Biochemist: What is the target, and where on it does the binder sit?

Structural biologist: It is annotated as a UbiD family decarboxylase from Bacillota, and the sequence may be only one domain of it. The site combines a strand with neighbouring helices and loops. Every structure and every outcome we discuss is a model's prediction, not a measurement, so whether any design really binds is unknown.

Biochemist: These are the sequences. The binder is a nanobody, numbered sequentially along the chain rather than by an antibody scheme.
Target: MAGIGDYISKTDIQLIKNKISTLQELPLETFHKNIKAISYLTYLLEKVGIKPIIVGGHAVEIYTLGQYTTVDVDIVLSGRELAREIFEELSFAKGQGFRHWYHEELGLPIEIPDDILAGSMDRIIQVTIEEGFHVYVIGIEDLILDRARAAVYWNSSGDREWSLLLMNAQYEEIDFEYLENEAKKEPDDSVFKLIIDLRNETEKYLNG
Starting binder: EVQLVESGGGLVQAGGSLRLSCVASGITDRSFEMAWYRQPPGNERDWVATIILGATKYADSVKGRFTVSRDNAKNTLYLQMNSLEPEDTATYYCWDSSYRIWGQGTLVTVSS

Predicted structure:
Amino acid sequence: MAGIGDYISKTDIQLIKNKISTLQELPLETFHKNIKAISYLTYLLEKVGIKPIIVGGHAVEIYTLGQYTTVDVDIVLSGRELAREIFEELSFAKGQGFRHWYHEELGLPIEIPDDILAGSMDRIIQVTIEEGFHVYVIGIEDLILDRARAAVYWNSSGDREWSLLLMNAQYEEIDFEYLENEAKKEPDDSVFKLIIDLRNETEKYLNG
Amino acid sequence: EVQLVESGGGLVQAGGSLRLSCVASGITDRSFEMAWYRQPPGNERDWVATIILGATKYADSVKGRFTVSRDNAKNTLYLQMNSLEPEDTATYYCWDSSYRIWGQGTLVTVSS
């Protein structure tokens, strides 16, 4: 198997190491530091054909302008052996369970919960963080569905609140036809009913 | 080459409304963070509002009166200004934090 040296120049690796080192010194809030760090990581991962997608709580944080804060940054990616080499090259330490990485100097914990996106790849968004650097984020509809499933199937009142917050914050961007159609594909109608309830609540809030 | 062009400024009576637009060109994907600033005559540039993927924050002086929004398909940032007051008179600037660029500004004059 080819190592990262077959895909990434030493110059590019050193560039990213320097940007991460400089990032620690900037007077930025943790939210902004983390998103920039992920964009630098994404730069190297893409050179080896890996497209990391921000999901979970960090995606919620991004879509709500930090109204909720999260400790872990959750990303979905495939090709974990080349990703591991990149993480190690950038001084991330492997945590428990092979799915956890931590950058000590940045205070940045990364979790990789899956290598397959629970959602449509056609709906992920590419967001420019800094000129030449971007991140990929799960689409808002798929994120809401993910939180709604947790609210229903895991009886999580917190995830119901996250679903509502997302819907309030992103109301004008949501494709409700897609969202409601995907909710109908669940084993029963509980998720669909929740989506309808949340939409009604959101519309009363925004219109009242 | 990334450029921002504001429009929609003009003369309006106190209590009136205006909608400003900022068209971004040369961008192939959406920017993370965009903002409106304003520069009153003879004063420094002041922050007005910020938007990140639809989530918004506002300066206290405009909260409840101004609404920022973005049309990602058109790469256009909007500022809806209601209940305008003479102290809202300023040149309004669009800012893209990702590219660190300003527009050239559009003048809003609110008469009493």

Biochemist: What does the site look like, and how does the starting design meet it?

Structural biologist: The target's strand, I125 to E130, offers greasy side chains and an exposed backbone. Around it lie F31, H32, I35 and K36, then I62 to L65, and A169, Q170 and E173. In the binder, CDR1 runs along the strand, with F32 among F31, I35, V127 and I129. In CDR2, L53 sits against Y63, I125 and V127, while in CDR3, S98 bonds to the backbone of T128. This design is our first reference.

Biochemist: The first round is I to M at position 52, in CDR2. What does it do?

Structural biologist: It is expected to bind about as well as the reference, which stays unchanged. I52 rests on the target's L65; M52 keeps that contact and also reaches F31 and I62. One flexible greasy side chain replaces another, which may be why little changes.

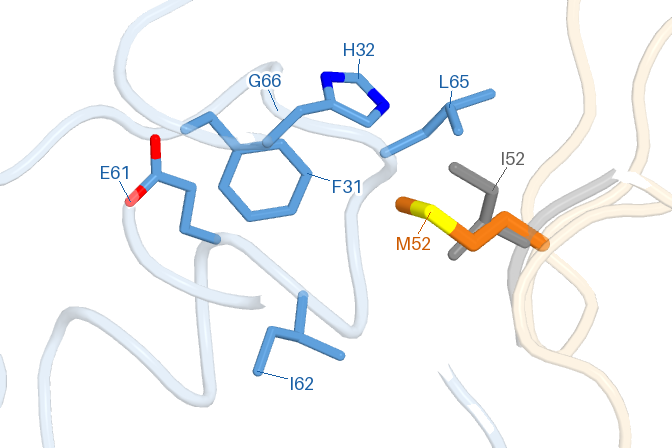
I52M, with the old side chain in gray, the new one in orange and target residues F31, I62 and L65 in blue. Throughout, dashed lines are the polar contacts of just the one model drawn; only those that persist from model to model count as bonds in the text.

Biochemist: Next, D to H at position 29, in CDR1?

Structural biologist: This one is expected to be a stronger binder, and H29 joins the reference. Both residues hydrogen-bond to the target's Q126 and lie against it, so the contacts don't explain the gain. Losing aspartate's negative charge may help, but that is only an inference.

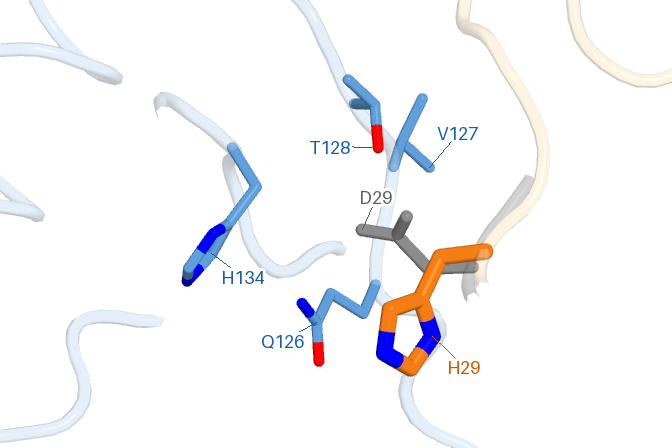
D29H beside target residues Q126, V127 and T128.

Biochemist: Then S to T at position 31, also in CDR1?

Structural biologist: A stronger binder again, by prediction, so T31 is carried forward with H29. Serine and threonine both only graze V127 and T128 on the target. Threonine is slightly larger and greasier, but the contacts don't show why that would matter.

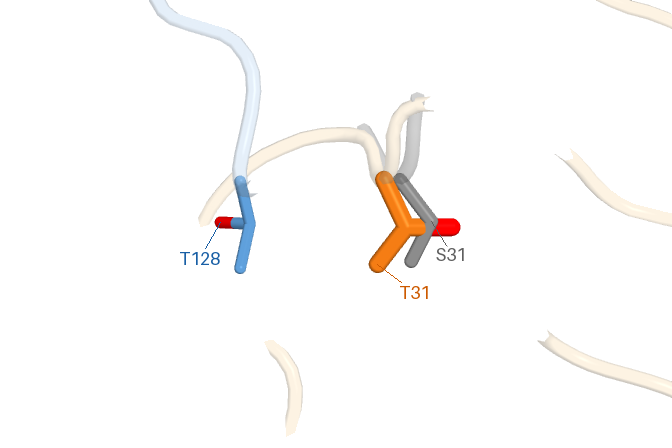
S31T beside target residue T128.

Biochemist: The following round has two substitutions, F to Y at position 32 and K to R at position 57. How does the pair fare?

Structural biologist: The pair is expected to be a weaker binder, so neither is kept. Y32 holds the same neighbours as F32, namely F31, I35, V127 and I129, and the same backbone bond to T128. R57 gains a bond to the backbone of L65, where K57 only brushes that residue. Meanwhile, the binder's E33 loses its hydrogen bond to H32. Tyrosine's polar hydroxyl may suit such greasy surroundings poorly, though the pairing leaves the blame unassigned.

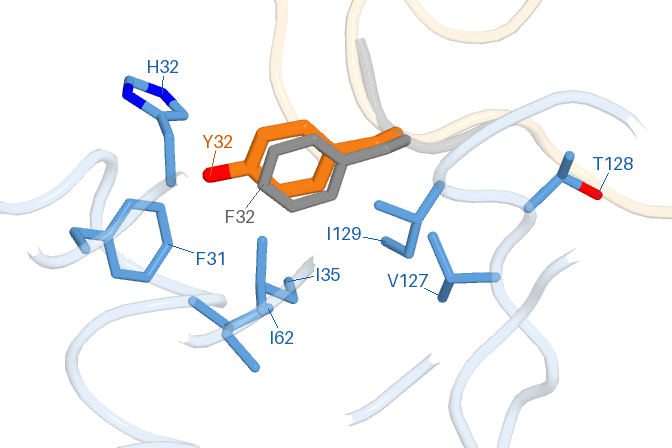
F32Y among target residues F31, I35, V127 and I129.

Biochemist: What about I to M at position 52 again, now with H29 and T31 in place?

Structural biologist: No real difference is expected, and the reference keeps I52. Methionine again adds F31 and I62 to the contact with L65. Elsewhere, S98 gives up a hydrogen bond to the backbone of I129. The wider reach brings no predicted benefit here either.

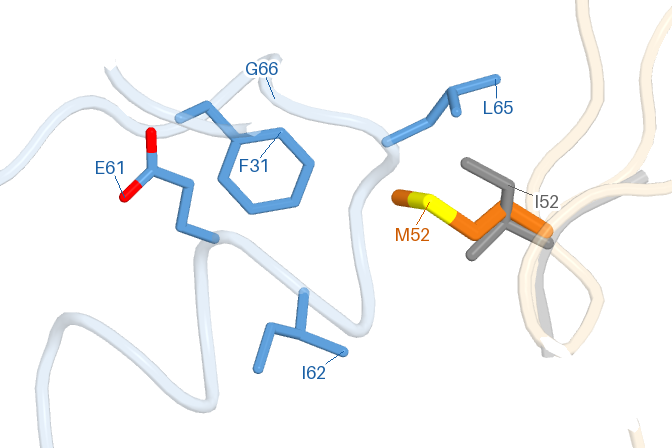
I52M on the updated reference, with target residues F31, I62 and L65.

Biochemist: And T to L at position 56, towards the end of CDR2?

Structural biologist: The leucine version is expected to be a weaker binder, and T56 stays. Either residue touches the target's L65 only lightly, and L53 even picks up contact with I62. The contacts therefore don't account for the loss. A greasy side chain with so little to cover may be a poor trade for a polar one.

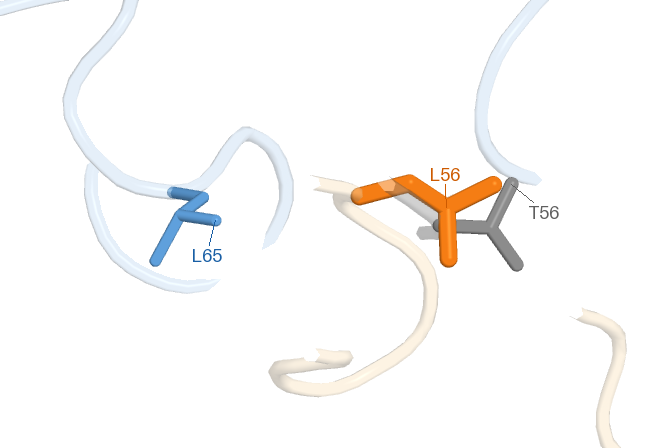
T56L beside target residue L65.

Biochemist: Another double: K to R at position 57 with S to Y at position 98, in CDR3?

Structural biologist: Together they are expected to make a far weaker binder, and both are dropped. In the reference, S98 bonds to the backbone of T128 and I129, and its own backbone pairs with that of E131. With the two substitutions, the model can't place the binder at the site with any certainty. Tyrosine is much bulkier than serine, a plausible cause, but this round can't separate it from R57.

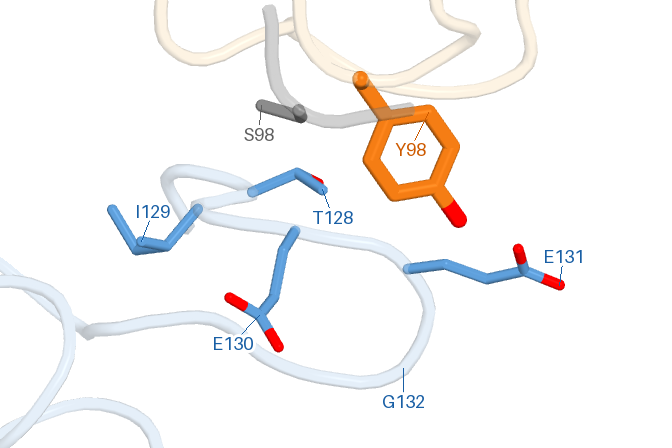
S98Y beside target residues T128, I129, E130 and E131.

Biochemist: L to P at position 53, in CDR2?

Structural biologist: A far weaker binder is expected, so L53 remains. That leucine lies against Y63, I125 and V127, and its backbone bonds to Q170. With proline, the model again loses confidence in how the binder docks. Proline is smaller and more rigid, so it probably can't fill the same greasy space.

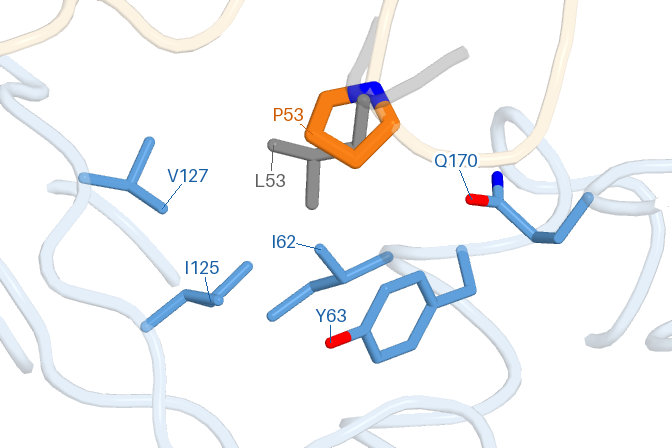
L53P, laid onto the earlier design's pose, with target residues Y63, I125, V127 and Q170.

Biochemist: R to E at position 100, in CDR3?

Structural biologist: This is expected to be a stronger binder, and E100 enters the reference. R100 makes no lasting contact with the target, whereas E100 comes just within reach of K36. Swapping a positive charge for a negative one near a lysine is a reasonable explanation, though the touch is light. The gain comes even though S98 loses its bond to the backbone of I129.

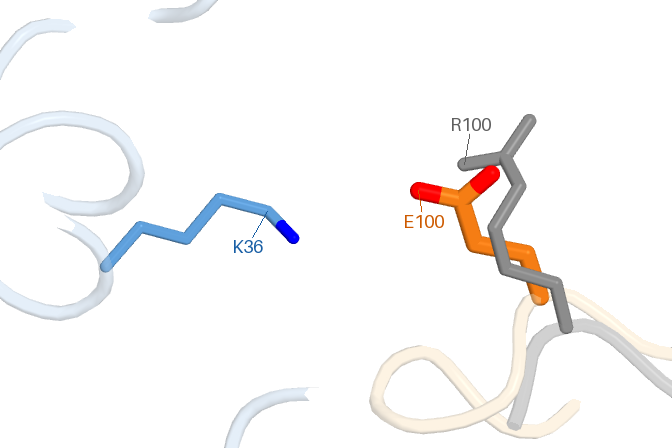
R100E beside target residue K36.

Biochemist: With E100 included, does I to M at position 52 behave any differently?

Structural biologist: It is still predicted to be on a par with the reference, so I52 stays. Methionine once more touches F31 and I62 as well as L65. On this background too, the two side chains look interchangeable.

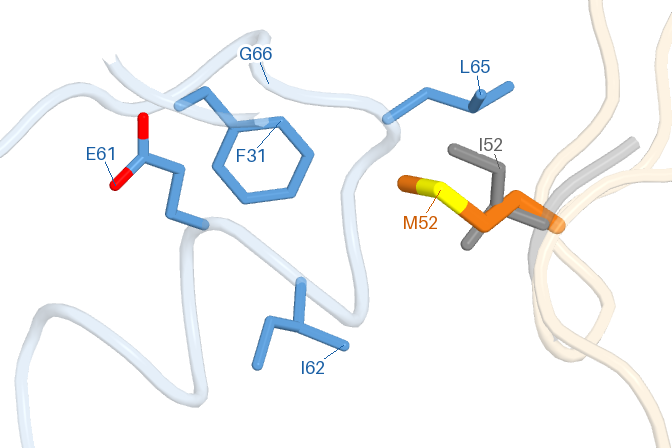
I52M with E100 in the reference, beside target residues F31, I62 and L65.

Biochemist: R to G at position 30, in CDR1?

Structural biologist: Glycine is expected to give a weaker binder, and R30 is retained. The arginine side chain lies along I125 and V127. Glycine has no side chain to do that, which may be the cost. The backbone bond between position 30 and T128 survives.

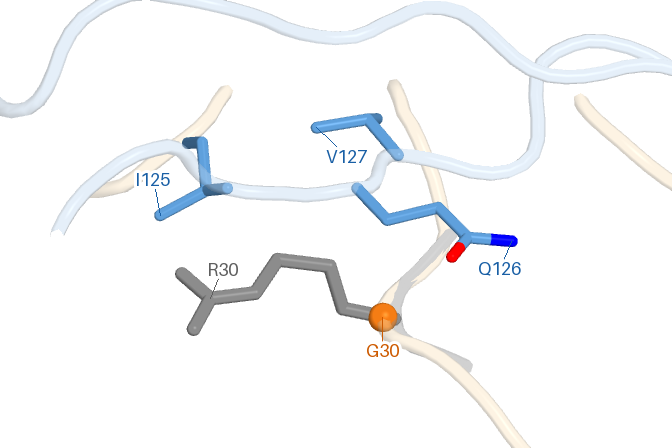
R30G beside target residues I125, Q126 and V127.

Biochemist: S to Y at position 98, this time alone?

Structural biologist: A far weaker binder is expected, and S98 stays. Serine bonds to the backbone of T128 and touches I129; with tyrosine, the model finds no dependable placement. The change is enough by itself to spoil the prediction, without R57. Size is the likeliest reason.

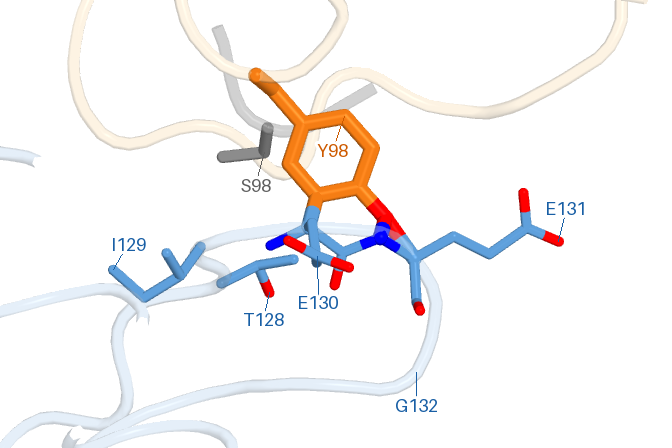
S98Y as a lone change, beside target residues T128, I129, E130 and E131.

Biochemist: Now a pair, R to P at position 30 and I to F at position 52?

Structural biologist: The pair is expected to be a stronger binder, and both substitutions join the reference. P30 keeps the backbone bond to T128 but, like glycine before it, loses I125 and V127. F52 spreads from L65 to I62, Y63 and V127, and its backbone now bonds to Q170, a bond L53 gives up. Phenylalanine's broad aromatic face may more than repay what position 30 loses, but neither change is tested alone.

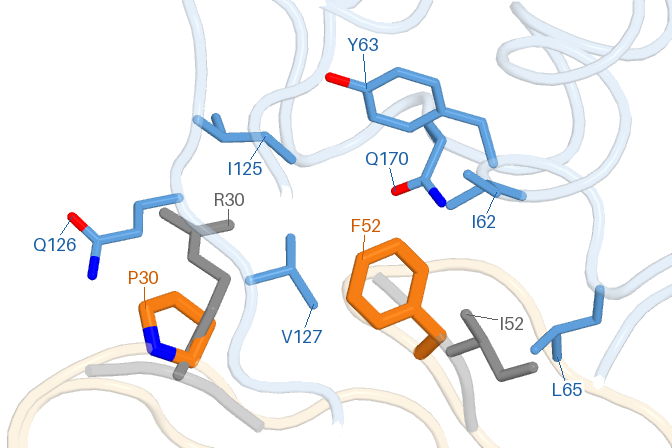
R30P and I52F, with target residues I62, Y63, L65, V127 and Q170.

Biochemist: P to L at position 30 together with F to M at position 52?

Structural biologist: That combination is expected to be a weaker binder, so P30 and F52 stay. L30 keeps the backbone bond to T128. M52 gains F31 but loses Y63 and V127, and the backbone bond to Q170 passes back to L53. Losing the aromatic ring fits the result, though L30 could contribute.

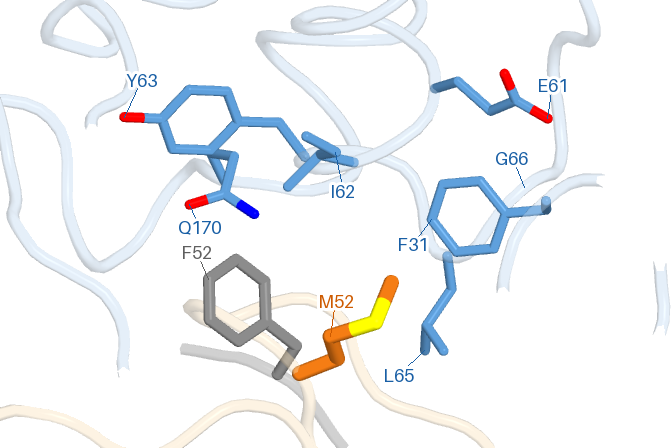
F52M beside target residues F31, I62, Y63, L65 and Q170.

Biochemist: E to T at position 33 with F to V at position 52?

Structural biologist: Here a far weaker binder is expected, and neither is adopted. E33 bonds to H32 and lies against it and L65, while T33 makes no lasting contact. V52 keeps only L65. A shorter, uncharged side chain and a smaller greasy one both give up contact, and the round can't say which costs more.

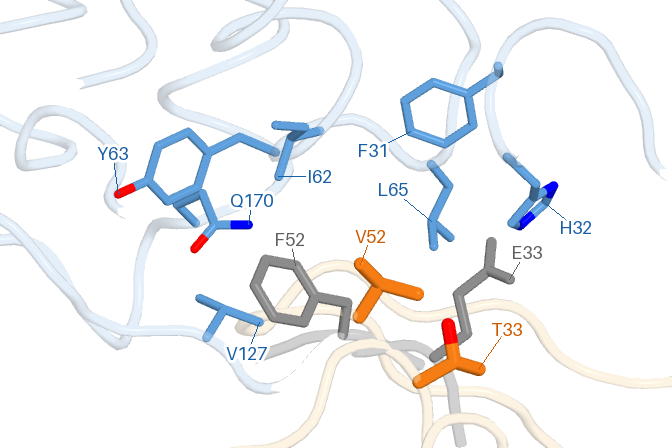
E33T and F52V, with target residues H32, I62, Y63, L65, V127 and Q170.

Biochemist: T to S at position 31 with F to I at position 52?

Structural biologist: The result is expected to be a weaker binder, so T31 and F52 remain. S31 grazes V127 and T128 just as T31 does. I52 shrinks back to L65 alone, and E33 loses its contact with H32 and L65, although H29 gains a bond to Q126. The smaller side chain at position 52 is the more visible loss, but the two aren't separated.

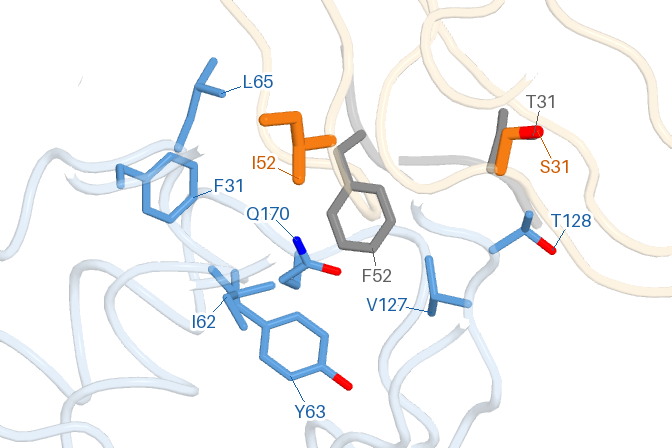
T31S and F52I, with target residues I62, Y63, L65, V127, T128 and Q170.

Biochemist: G to L at position 54, in CDR2?

Structural biologist: Leucine there is expected to make a far weaker binder, and G54 is kept. The glycine's backbone bonds to Q170. L54 lies against Q170 instead, without that bond, and F52 loses its contact with Y63. A bulky side chain probably doesn't fit where glycine had none.

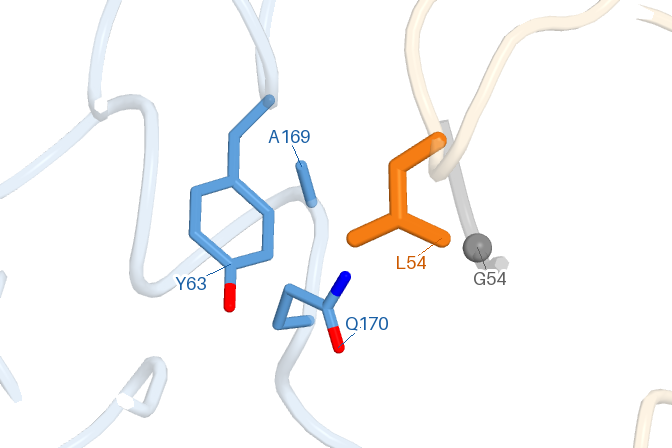
G54L beside target residues Y63, A169 and Q170.

Biochemist: And S to T at position 98?

Structural biologist: Threonine is expected to be a weaker binder, so the reference keeps S98. T98 still bonds to the backbone of T128 and even adds contact with E130. However, F32 loses I62, and K57 loses its bond to the backbone of L65. Even a little extra bulk at position 98 may disturb the fit.

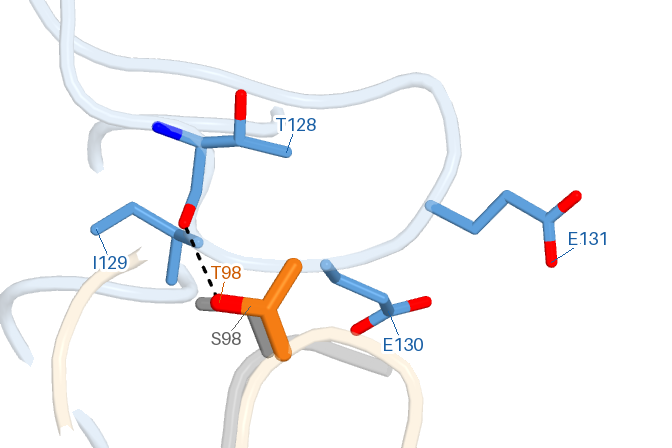
S98T beside target residues T128, I129, E130 and E131.

Biochemist: So which design finishes as the best?

Structural biologist: The reference carrying H29, P30, T31, F52 and E100, which is expected to be a far stronger binder than the starting design.
Final binder: EVQLVESGGGLVQAGGSLRLSCVASGITHPTFEMAWYRQPPGNERDWVATIFLGATKYADSVKGRFTVSRDNAKNTLYLQMNSLEPEDTATYYCWDSSYEIWGQGTLVTVSS

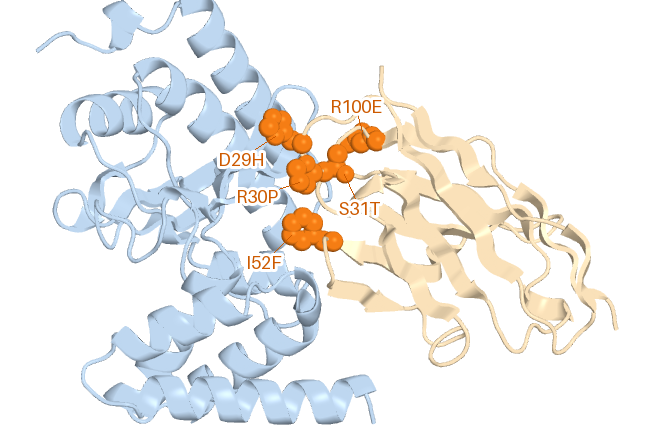
The whole final complex, target in pale blue and binder in pale orange, with the side chains that differ from the start as orange spheres.

Biochemist: What does this target want from a binder, then?

Structural biologist: The predictions favor greasy side chains in the middle, with F32 among F31, I35, I62, V127 and I129, and L53 against Y63. Position 52 seems to want a broad aromatic. M and I are equivalent there in the earlier references, and F arrives with P30. Going back to M, I or V looks worse, but always alongside another change.

Biochemist: And around that core?

Structural biologist: Keep position 98 small and polar, since T is predicted to be worse than S and Y far worse. Keep G54, whose backbone bonds to Q170. E33 pairs with H32 and looks worth keeping, though it is only tested alongside a change at position 52. At the edges, H29, T31 and E100 are each favored over the original residue, with E100 suiting nearby K36. T56 is favored over L.

Biochemist: What should a designer avoid?

Structural biologist: Bulk at positions 54 and 98, and proline at position 53. Proline at position 30 is a different matter: it is accepted alongside F52, while glycine there looks worse than arginine. Changing F32 to Y or K57 to R has no support so far, but neither is tested alone.